# Shaping a minibinder for a DUF6894 protein

A phenylalanine on a strand lends its aromatic ring to a site that also takes in a helix and loops rich in acidic residues. The site belongs to our target, a DUF6894 domain-containing protein from Sphingomonas.

The target's sequence, which may be a single domain, is: MPRFFFHVFNGNGETHDDEGVELGSLEEARAQAVTGIRSILRDEVAHGRLDLGGVLKVADENQHVLFEVRFDEVIDIRSGPSA

The 94-residue minibinder starts as: FKKSLKSIAEQIKSFSPEQKKSFKESLKDFLKDVKDSDKADDLVDALIEAADNGDGEKIFDILSSIVDFFKENGKGSALQLLIFLKMLVLRNRQ

Predicted complex (target, then binder):
């Protein structure tokens, strides 16, 4: 199974993933990233804040970034009438 | 997960009282829907007590126990918990 590395970044720095995890596909890795970010944002909203400035980067064993998931792209924020 | 948990443990060890309170609340809330959530609460309380004592090795041991507990009793993967822990530490770094 391929091994994916999940690195998290925001304005305070980064947390590196030195171990990685074996997942069955890129699609599964993306789903884990999205769910993980949503869990963090849920916690932030529970404390009356929402910082969308972060990003989660998923890399392979060669440290090539396969894709990124920005915090602002995993949620749909509505604040007014539809255009 | 040993390297990630060691890094997290070192950062928890340096938390201020306010950072420990925020970390505790968020982690308990994340774990509240697991099977046997009372044990999850006890583990998180023990984690904060170890952090209050500055016992880095005990912090790591309890983090490892929380990961194992979540793998057996949670509705997500250990990866979900690790991502959450990393973000809590990063948020508190200010």
């Amino acid at each position: 199974m391929p091994r994916f590395f999940f690195h998290v970044f925001n304005g305070n720095g980064e947390t590196h993933d030195d171990e990685g995890v074996e997942l069955g596909s890129l699609e599964e890795a993306r789903a884990q990233a999205v769910t993980g970010i949503r869990s963090i944002l849920r916690d932030e909203v529970a404390h009356g804040r929402l910082d969308l400035g972060g990003v989660l980067k998923v890399a392979d064993e060669n440290q090539h970034v396969l894709f990124e998931v920005r915090f602002d792209e995993v949620i749909d924020i509505r604040s007014g009438p539809s255009a | 997960f040993k390297k990630s948990l060691k890094s997290i443990a070192e950062q928890i060890k340096s938390f201020s009282p306010e950072q420990k309170k925020s970390f505790k609340e968020s982690l308990k809330d994340f774990l509240k829907d697991v099977k046997d959530s009372d044990k999850a609460d006890d583990l998180v309380d023990a984690l904060i007590e170890a952090a209050d004592n500055g016992d880095g090795e005990k912090i790591f041991d309890i983090l490892s126990s929380i990961v194992d507990f979540f793998k057996e009793n949670g509705k997500g993967s250990a990866l979900q918990l690790l991502i959450f822990l990393k973000m809590l530490v990063l948020r508190n770094r200010q």

All structures and effects on binding here come from computation, not measurement. Each variant is compared with the parent sequence, meaning the best design so far. Mutations are always in the binder, and target residues are identified as such.

## 1. Lys3 and Arg91

What happens with arginine in place of Lys3 and glutamate in place of Arg91? Predicted affinity decreases, and the parent sequence stays. Lys3, in helix 1, only grazes the target. Arg91, in helix 5, forms a salt bridge with target Asp43 and a backbone hydrogen bond to target Asn12. The variant has no reliable pose; repulsion from the reversed charge is plausible, though neither mutation is tested alone.

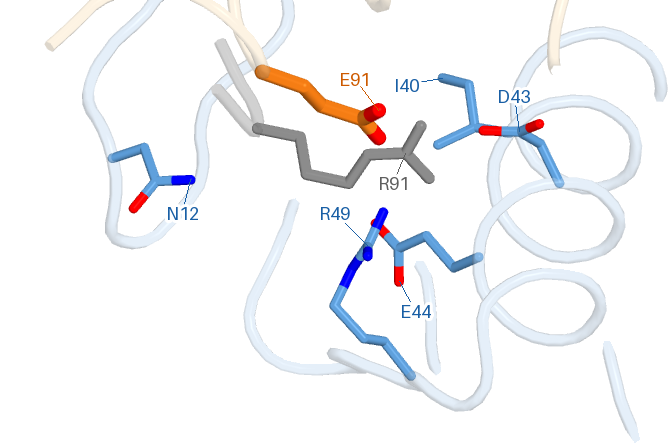
Glutamate (orange) in place of Arg91 (gray), with target residues including Asn12, Asp43 and Glu44 in blue. These views use one predicted model apiece and draw its polar contacts as dashes; the text follows the consensus of the predictions, so the two can differ.

## 2. Glu25 and Asp29

How does helix 2 respond to serine in place of Glu25 and asparagine in place of Asp29? Predicted affinity increases, and both mutations are kept. Ser25 hydrogen-bonds to target His47, which glutamate only brushed. Asn29 lightly meets target Asp43 and Ala46, whereas aspartate had no steady partner. The new bond may help, as may shedding negative charge near an acidic surface.

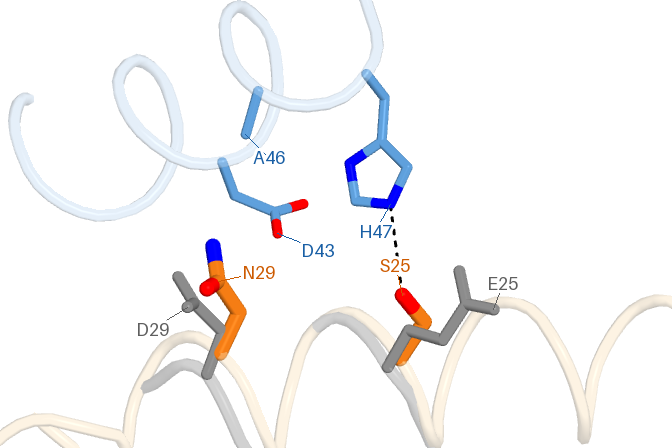
Serine in place of Glu25 and asparagine in place of Asp29, with target Asp43, Ala46 and His47.

## 3. Leu90

What does serine in place of Leu90 do in helix 5? The predicted effect is strongly negative, so leucine stays. It nestles against target Val8, Phe9, Asn10, Asn12, Gly13 and Glu14, where a strand runs into a loop. The variant cannot be placed with confidence, and a small polar side chain probably leaves that space unfilled.

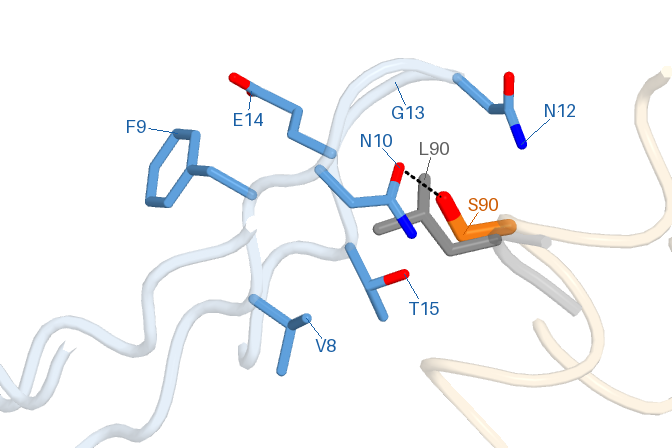
Serine in place of Leu90, with target residues including Val8, Phe9 and Asn12.

## 4. Leu79 and Leu90

What about tryptophan in place of Leu79 with methionine in place of Leu90? Predicted affinity decreases, and neither is kept. Leu79, also in helix 5, rests against target Phe6, Val21, Leu23 and Gln32. Both replacements are hydrophobic, yet the pose becomes uncertain, suggesting that shape matters at one or both positions.

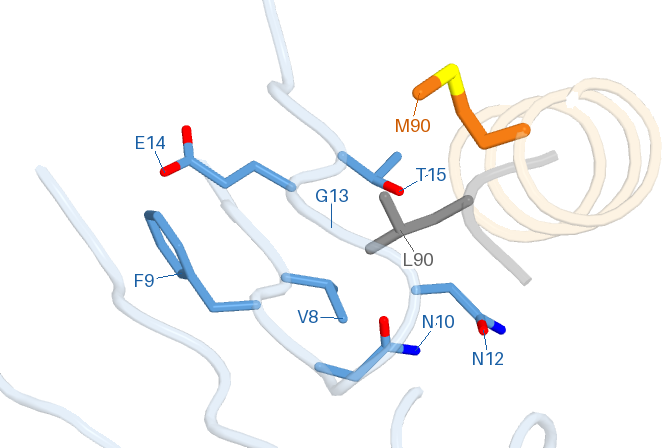
Methionine in place of Leu90, with target residues including Val8, Asn10 and Gly13.

## 5. Leu79 and Ile83

How do alanine in place of Leu79 and leucine in place of Ile83 fare? The predicted effect is negative, leaving the parent sequence unchanged. Ala79 reaches only target Val21. One helical turn along, Ile83 sat against target Phe6 and Gly36, whereas Leu83 merely skims target Val8, Gly36 and Leu56. Poorer cover of the target's aromatic ring is a likely cost.

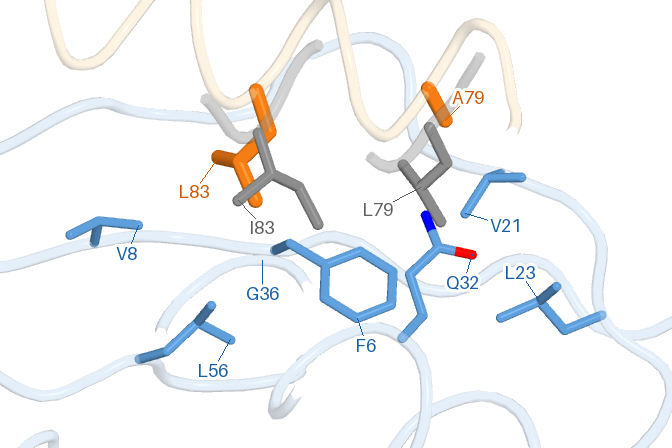
Alanine in place of Leu79 and leucine in place of Ile83, with target Phe6, Val21 and Gly36.

## 6. Gln80

Does methionine in place of Gln80, in helix 5, help or hurt? Predicted affinity decreases, and the mutation is dropped. Glutamine hydrogen-bonds to target Gln32 and leans on target Thr35, while methionine only lies against Gln32. Binder Lys3 and Ser4 also lose contact with target Glu19, so the cause may not be purely local.

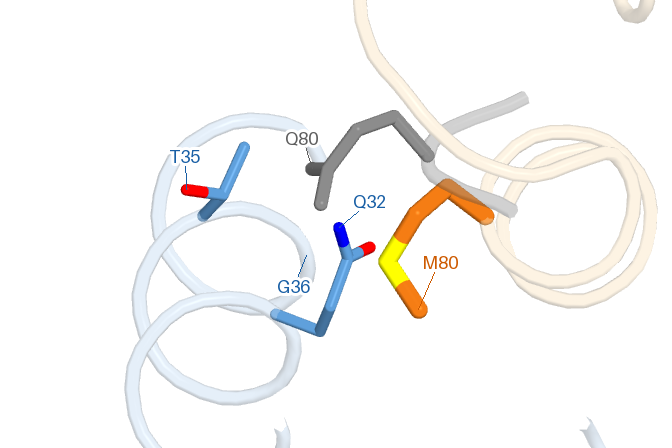
Methionine in place of Gln80, with target Gln32, Thr35 and Gly36.

## 7. Lys2

What follows from glutamate in place of Lys2, in helix 1? Predicted affinity is essentially unchanged, and the parent sequence is retained. Either residue makes a backbone hydrogen bond to target Glu19, which may explain why the side chain's charge matters little.

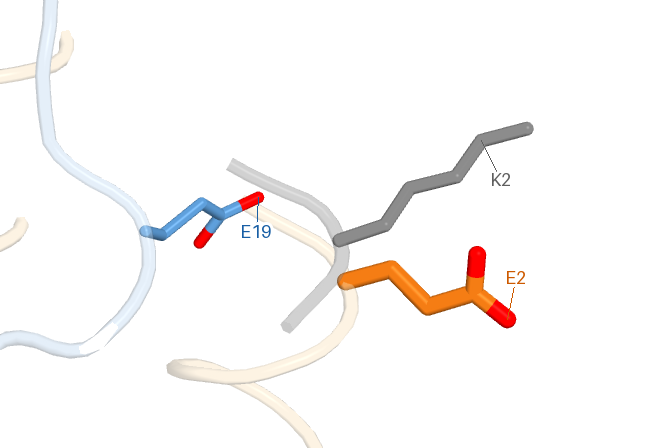
Glutamate in place of Lys2, with target Glu19.

## 8. Phe1, Ser4, Asn29 and Leu79

What comes of tyrosine in place of Phe1, histidine in place of Ser4, proline in place of Asn29 and methionine in place of Leu79? The predicted effect is negative, and none is kept. In the parent sequence, Phe1 and Ser4 hydrogen-bond to target Glu19. Those bonds could be disturbed, or proline could distort helix 2, but without a dependable pose the cause stays open.

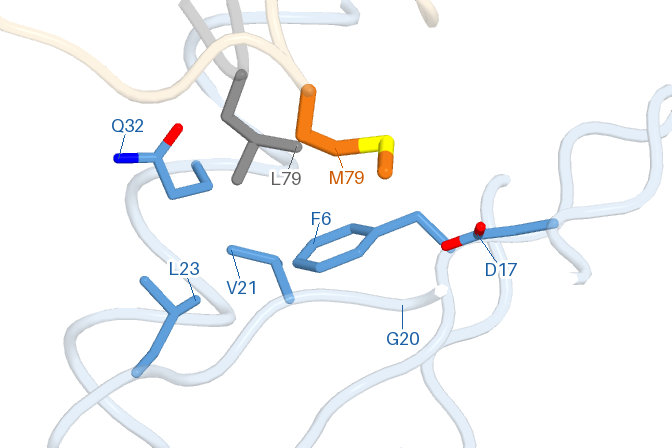
Methionine in place of Leu79, with target Phe6, Val21, Leu23 and Gln32.

## 9. Ser26 and Leu90

Where do threonine in place of Ser26 and isoleucine in place of Leu90 lead? Predicted affinity decreases sharply, and both are discarded. Ser26, in helix 2, hydrogen-bonds to target Asp43, while Leu90 fits against the target's strand and loop. Both replacements branch next to the backbone, which may spoil the fit or strain a helix, although the variant's placement is too uncertain to tell.

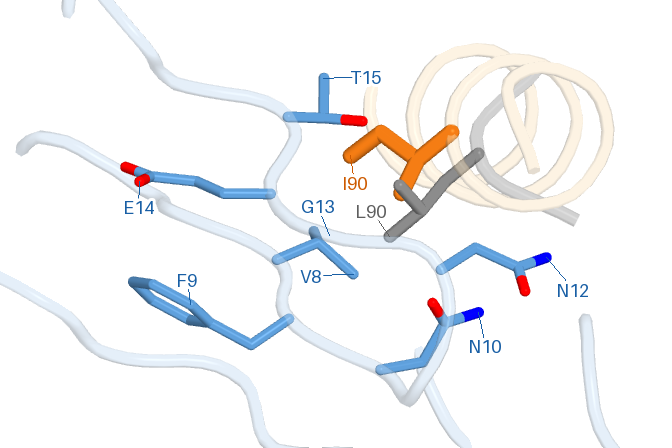
Isoleucine in place of Leu90, laid onto the parent's pose, with target Val8, Phe9 and Asn12.

## 10. Leu88 through Arg91

How does helix 5 take valine in place of Leu88, phenylalanine in place of Val89, histidine in place of Leu90 and serine in place of Arg91? The predicted effect is strongly negative, so the parent sequence stands. Leu88 contacted target Ile40, Val89 grazed target Thr15, and Arg91 paired with target Asp43. No trustworthy pose emerges. Losing Leu90 is a reasonable suspect, but any of the others may contribute.

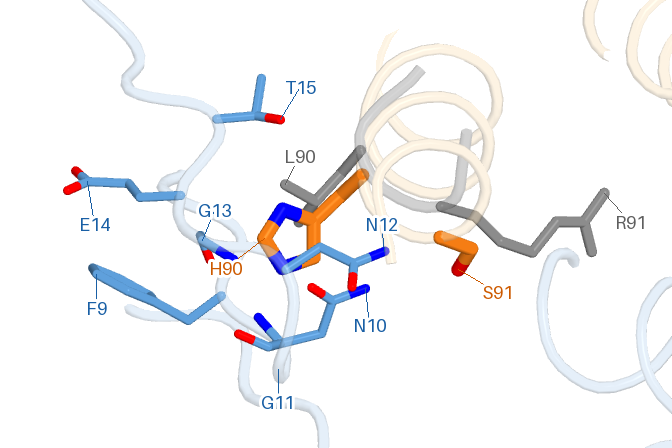
Histidine in place of Leu90 and serine in place of Arg91, laid onto the parent's pose, with target Phe9 through Thr15.

## 11. Lys2, Gln80, Lys86 and Met87

What results from glutamate in place of Lys2, valine in place of Gln80, arginine in place of Lys86 and isoleucine in place of Met87? Predicted affinity increases, and this variant becomes the parent sequence.

Along helix 5, Arg86 preserves the salt bridge to target Asp17, packs against that residue and adds a backbone hydrogen bond to target Thr15. Ile87 retains methionine's hydrophobic partners, target Val8, Ile37, Ile40 and Phe71. Val80 gives up the bond to target Gln32 but, unlike Met80, stays on target Thr35. Glu2 keeps its backbone bond.

Elsewhere, binder Asn29 gains a hydrogen bond to target Asp43, and binder Asp33 a salt bridge with target Arg42. Binder Arg91 leaves target Asn12 and Asp43 for the backbone of target Asp51. The gain cannot be assigned to any single mutation.

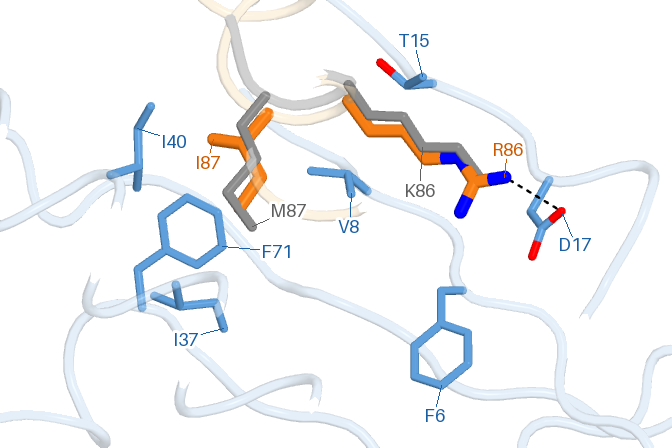
Isoleucine in place of Met87 and arginine in place of Lys86, with target Val8, Thr15, Asp17, Ile40 and Phe71.

## 12. Phe30, Asp33, Leu88 and Arg93

What is the effect of valine in place of Phe30, glutamate in place of Asp33, serine in place of Leu88 and glutamate in place of Arg93? Predicted affinity decreases steeply, and the set is dropped. Phe30 in helix 2 lay against target Ser39, and Asp33 in a loop paired with target Arg42. In helix 5, Leu88 met target Ile40 and Arg93 made a backbone bond to target Asn12. The new pose is unreliable, but shrinking two hydrophobic side chains could weaken both interface and fold.

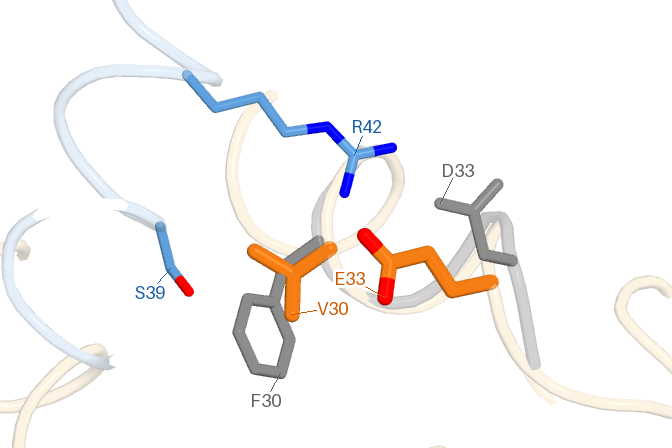
Glutamate in place of Asp33 and valine in place of Phe30, laid onto the parent's pose, with target Ser39 and Arg42.

## 13. Leu79

How does valine in place of Leu79 compare? The predicted effect is about neutral, and leucine remains. Valine loses target Leu23 but still reaches target Phe6, Val21 and Gln32. A smaller branched side chain seems sufficient, perhaps because it covers the aromatic ring that alanine missed.

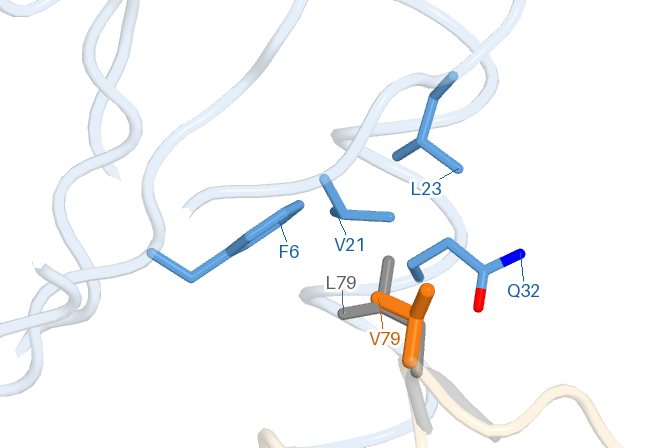
Valine in place of Leu79, with target Phe6, Val21, Leu23 and Gln32.

## 14. Ser26 and Ile87

What if we put arginine in place of both Ser26 and Ile87? There is a large decrease in predicted affinity, and neither mutation survives. Ser26 bonded to target Asp43, and Ile87 sat among target Val8, Ile37, Ile40 and Phe71. Burying a charge in that hydrophobic cluster is probably costly, though the pose is unresolved and Arg26 may share the blame.

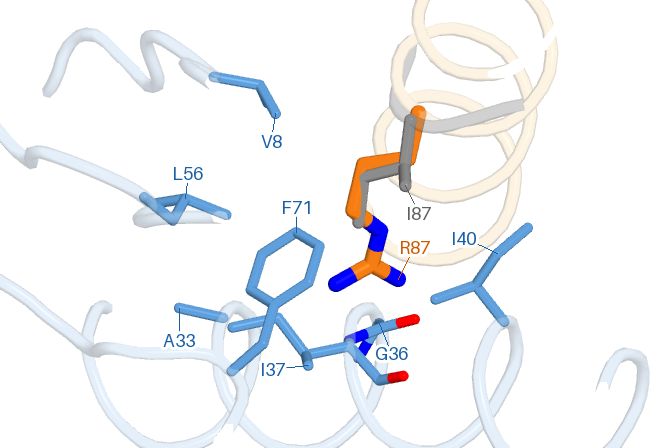
Arginine in place of Ile87, laid onto the parent's pose, with target Val8, Ile37, Ile40 and Phe71.

## 15. Phe1

What does methionine in place of Phe1 do at the binder's N-terminal tip? The predicted effect is positive, and methionine joins the parent sequence. The backbone hydrogen bond to target Glu19 persists, while phenylalanine's contact with target Val21 disappears. These contacts do not explain the gain.

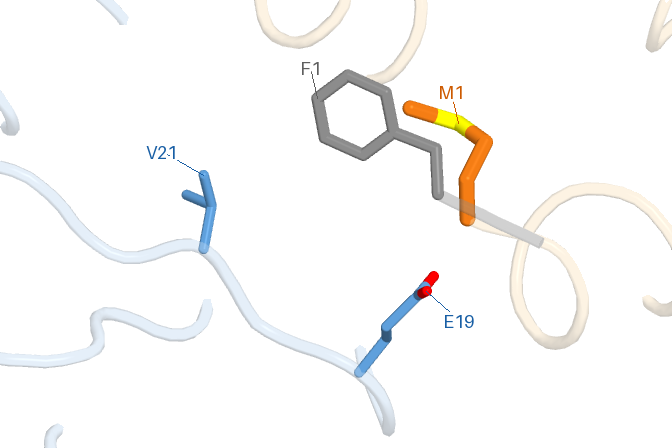
Methionine in place of Phe1, with target Glu19 and Val21.

## 16. Phe84, Arg86, Ile87 and Leu88

How about tyrosine in place of Phe84, glutamine in place of Arg86, alanine in place of Ile87 and phenylalanine in place of Leu88? Predicted affinity decreases greatly, so none carries forward. Phe84 rested on target Ser39 and Ile40, with Leu88 also on Ile40. The variant has no convincing placement. Glutamine cannot form the salt bridge to target Asp17, and alanine would fill less of the hydrophobic cluster, so several losses along helix 5 may add up.

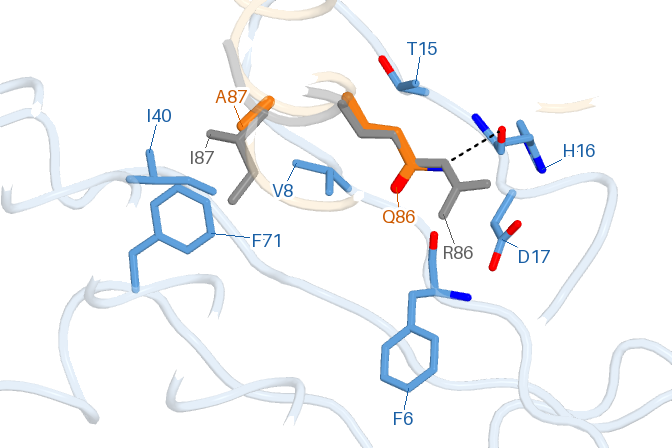
Glutamine in place of Arg86 and alanine in place of Ile87, with target Val8, Thr15, Asp17 and Ile40.

## 17. Met1 and Ser4

What do asparagine in place of Met1 and tyrosine in place of Ser4 bring? The predicted effect is strongly negative, and the parent sequence holds. Both original residues hydrogen-bond to target Glu19. With its pose in doubt, this variant alone cannot show which mutation matters.

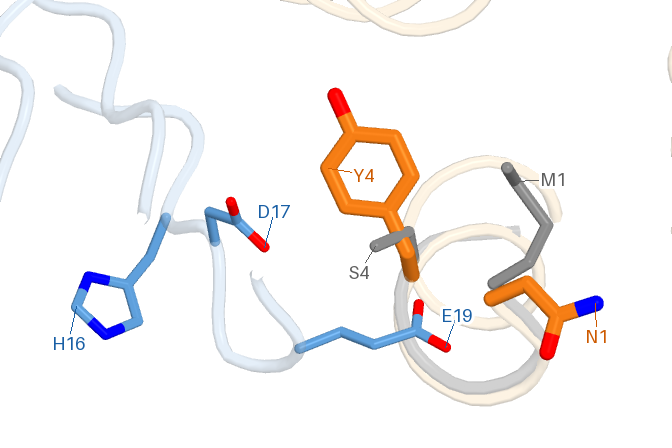
Tyrosine in place of Ser4 and asparagine in place of Met1, laid onto the parent's pose, with target His16, Asp17 and Glu19.

## 18. Ser4

And tyrosine in place of Ser4 by itself? Predicted affinity again decreases sharply, so serine stays. Tyrosine hydrogen-bonds to target Asp17 and the backbone of target Gly20, and lies against target Asp17 and Glu19. However, serine's bond to target Glu19 is gone, and binder Leu90 loses its packing against target Asn12. The bulky ring may shift the binder despite its new contacts. This mutation could by itself account for the previous result.

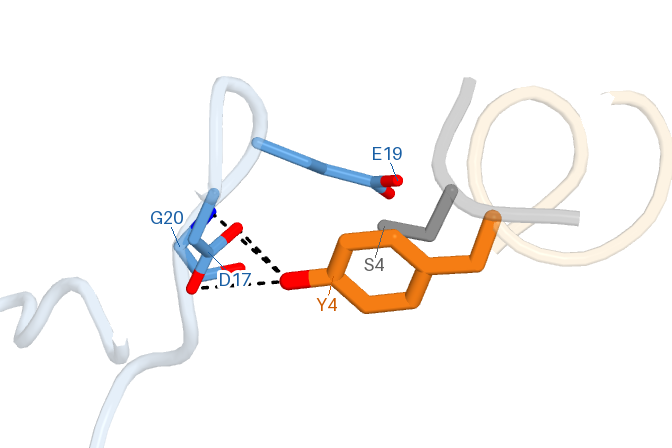
Tyrosine in place of Ser4, with target Asp17, Glu19 and Gly20.

## The resulting design

The best design is variant 15, which includes the mutations of variants 2 and 11. Its predicted affinity is far above that of the start, and its interface is modelled with confidence.

Its sequence is: MEKSLKSIAEQIKSFSPEQKKSFKSSLKNFLKDVKDSDKADDLVDALIEAADNGDGEKIFDILSSIVDFFKENGKGSALVLLIFLRILVLRNRQ

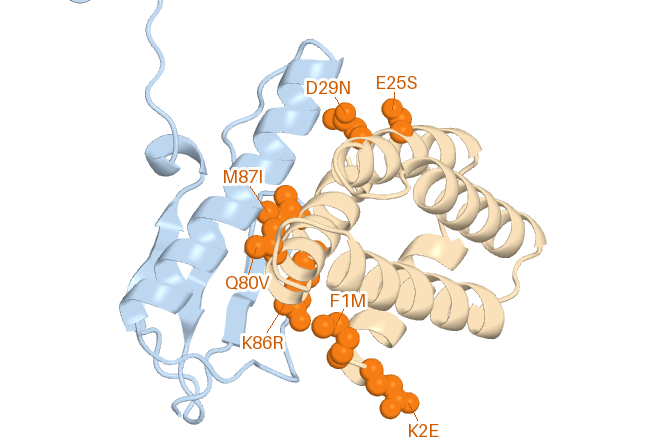
The final complex, with the target pale blue, the binder pale orange and side chains that differ from the start as orange spheres.

## What this target wants

The predictions favor a hydrophobic face on binder helix 5. Leucine is preferred at position 90, where every variant with a replacement fares worse, though only serine is tested alone. Isoleucine or methionine at 87 suits the cluster around target Ile40 and Phe71, with Phe84 and Leu88 alongside. Leucine or valine at 79, together with Ile83, covers target Phe6, and Val80 meets target Thr35.

Around that face, the predictions favor polar partners for a largely acidic rim. In the final model, binder Arg86 and Arg91 pair with target Asp17 and Glu44, while binder Asp33 pairs with target Arg42. Small neutral side chains supply hydrogen bonds: Ser4 to target Glu19, Ser25 to target His47, and Ser26 and Asn29 to target Asp43.

The clearest things to avoid are a small polar residue at binder position 90, a bulky ring at 4 and, less severely, methionine at 80. Variants with several mutations also caution against a charged or tiny side chain at 87, an acid at 91 and proline within helix 2.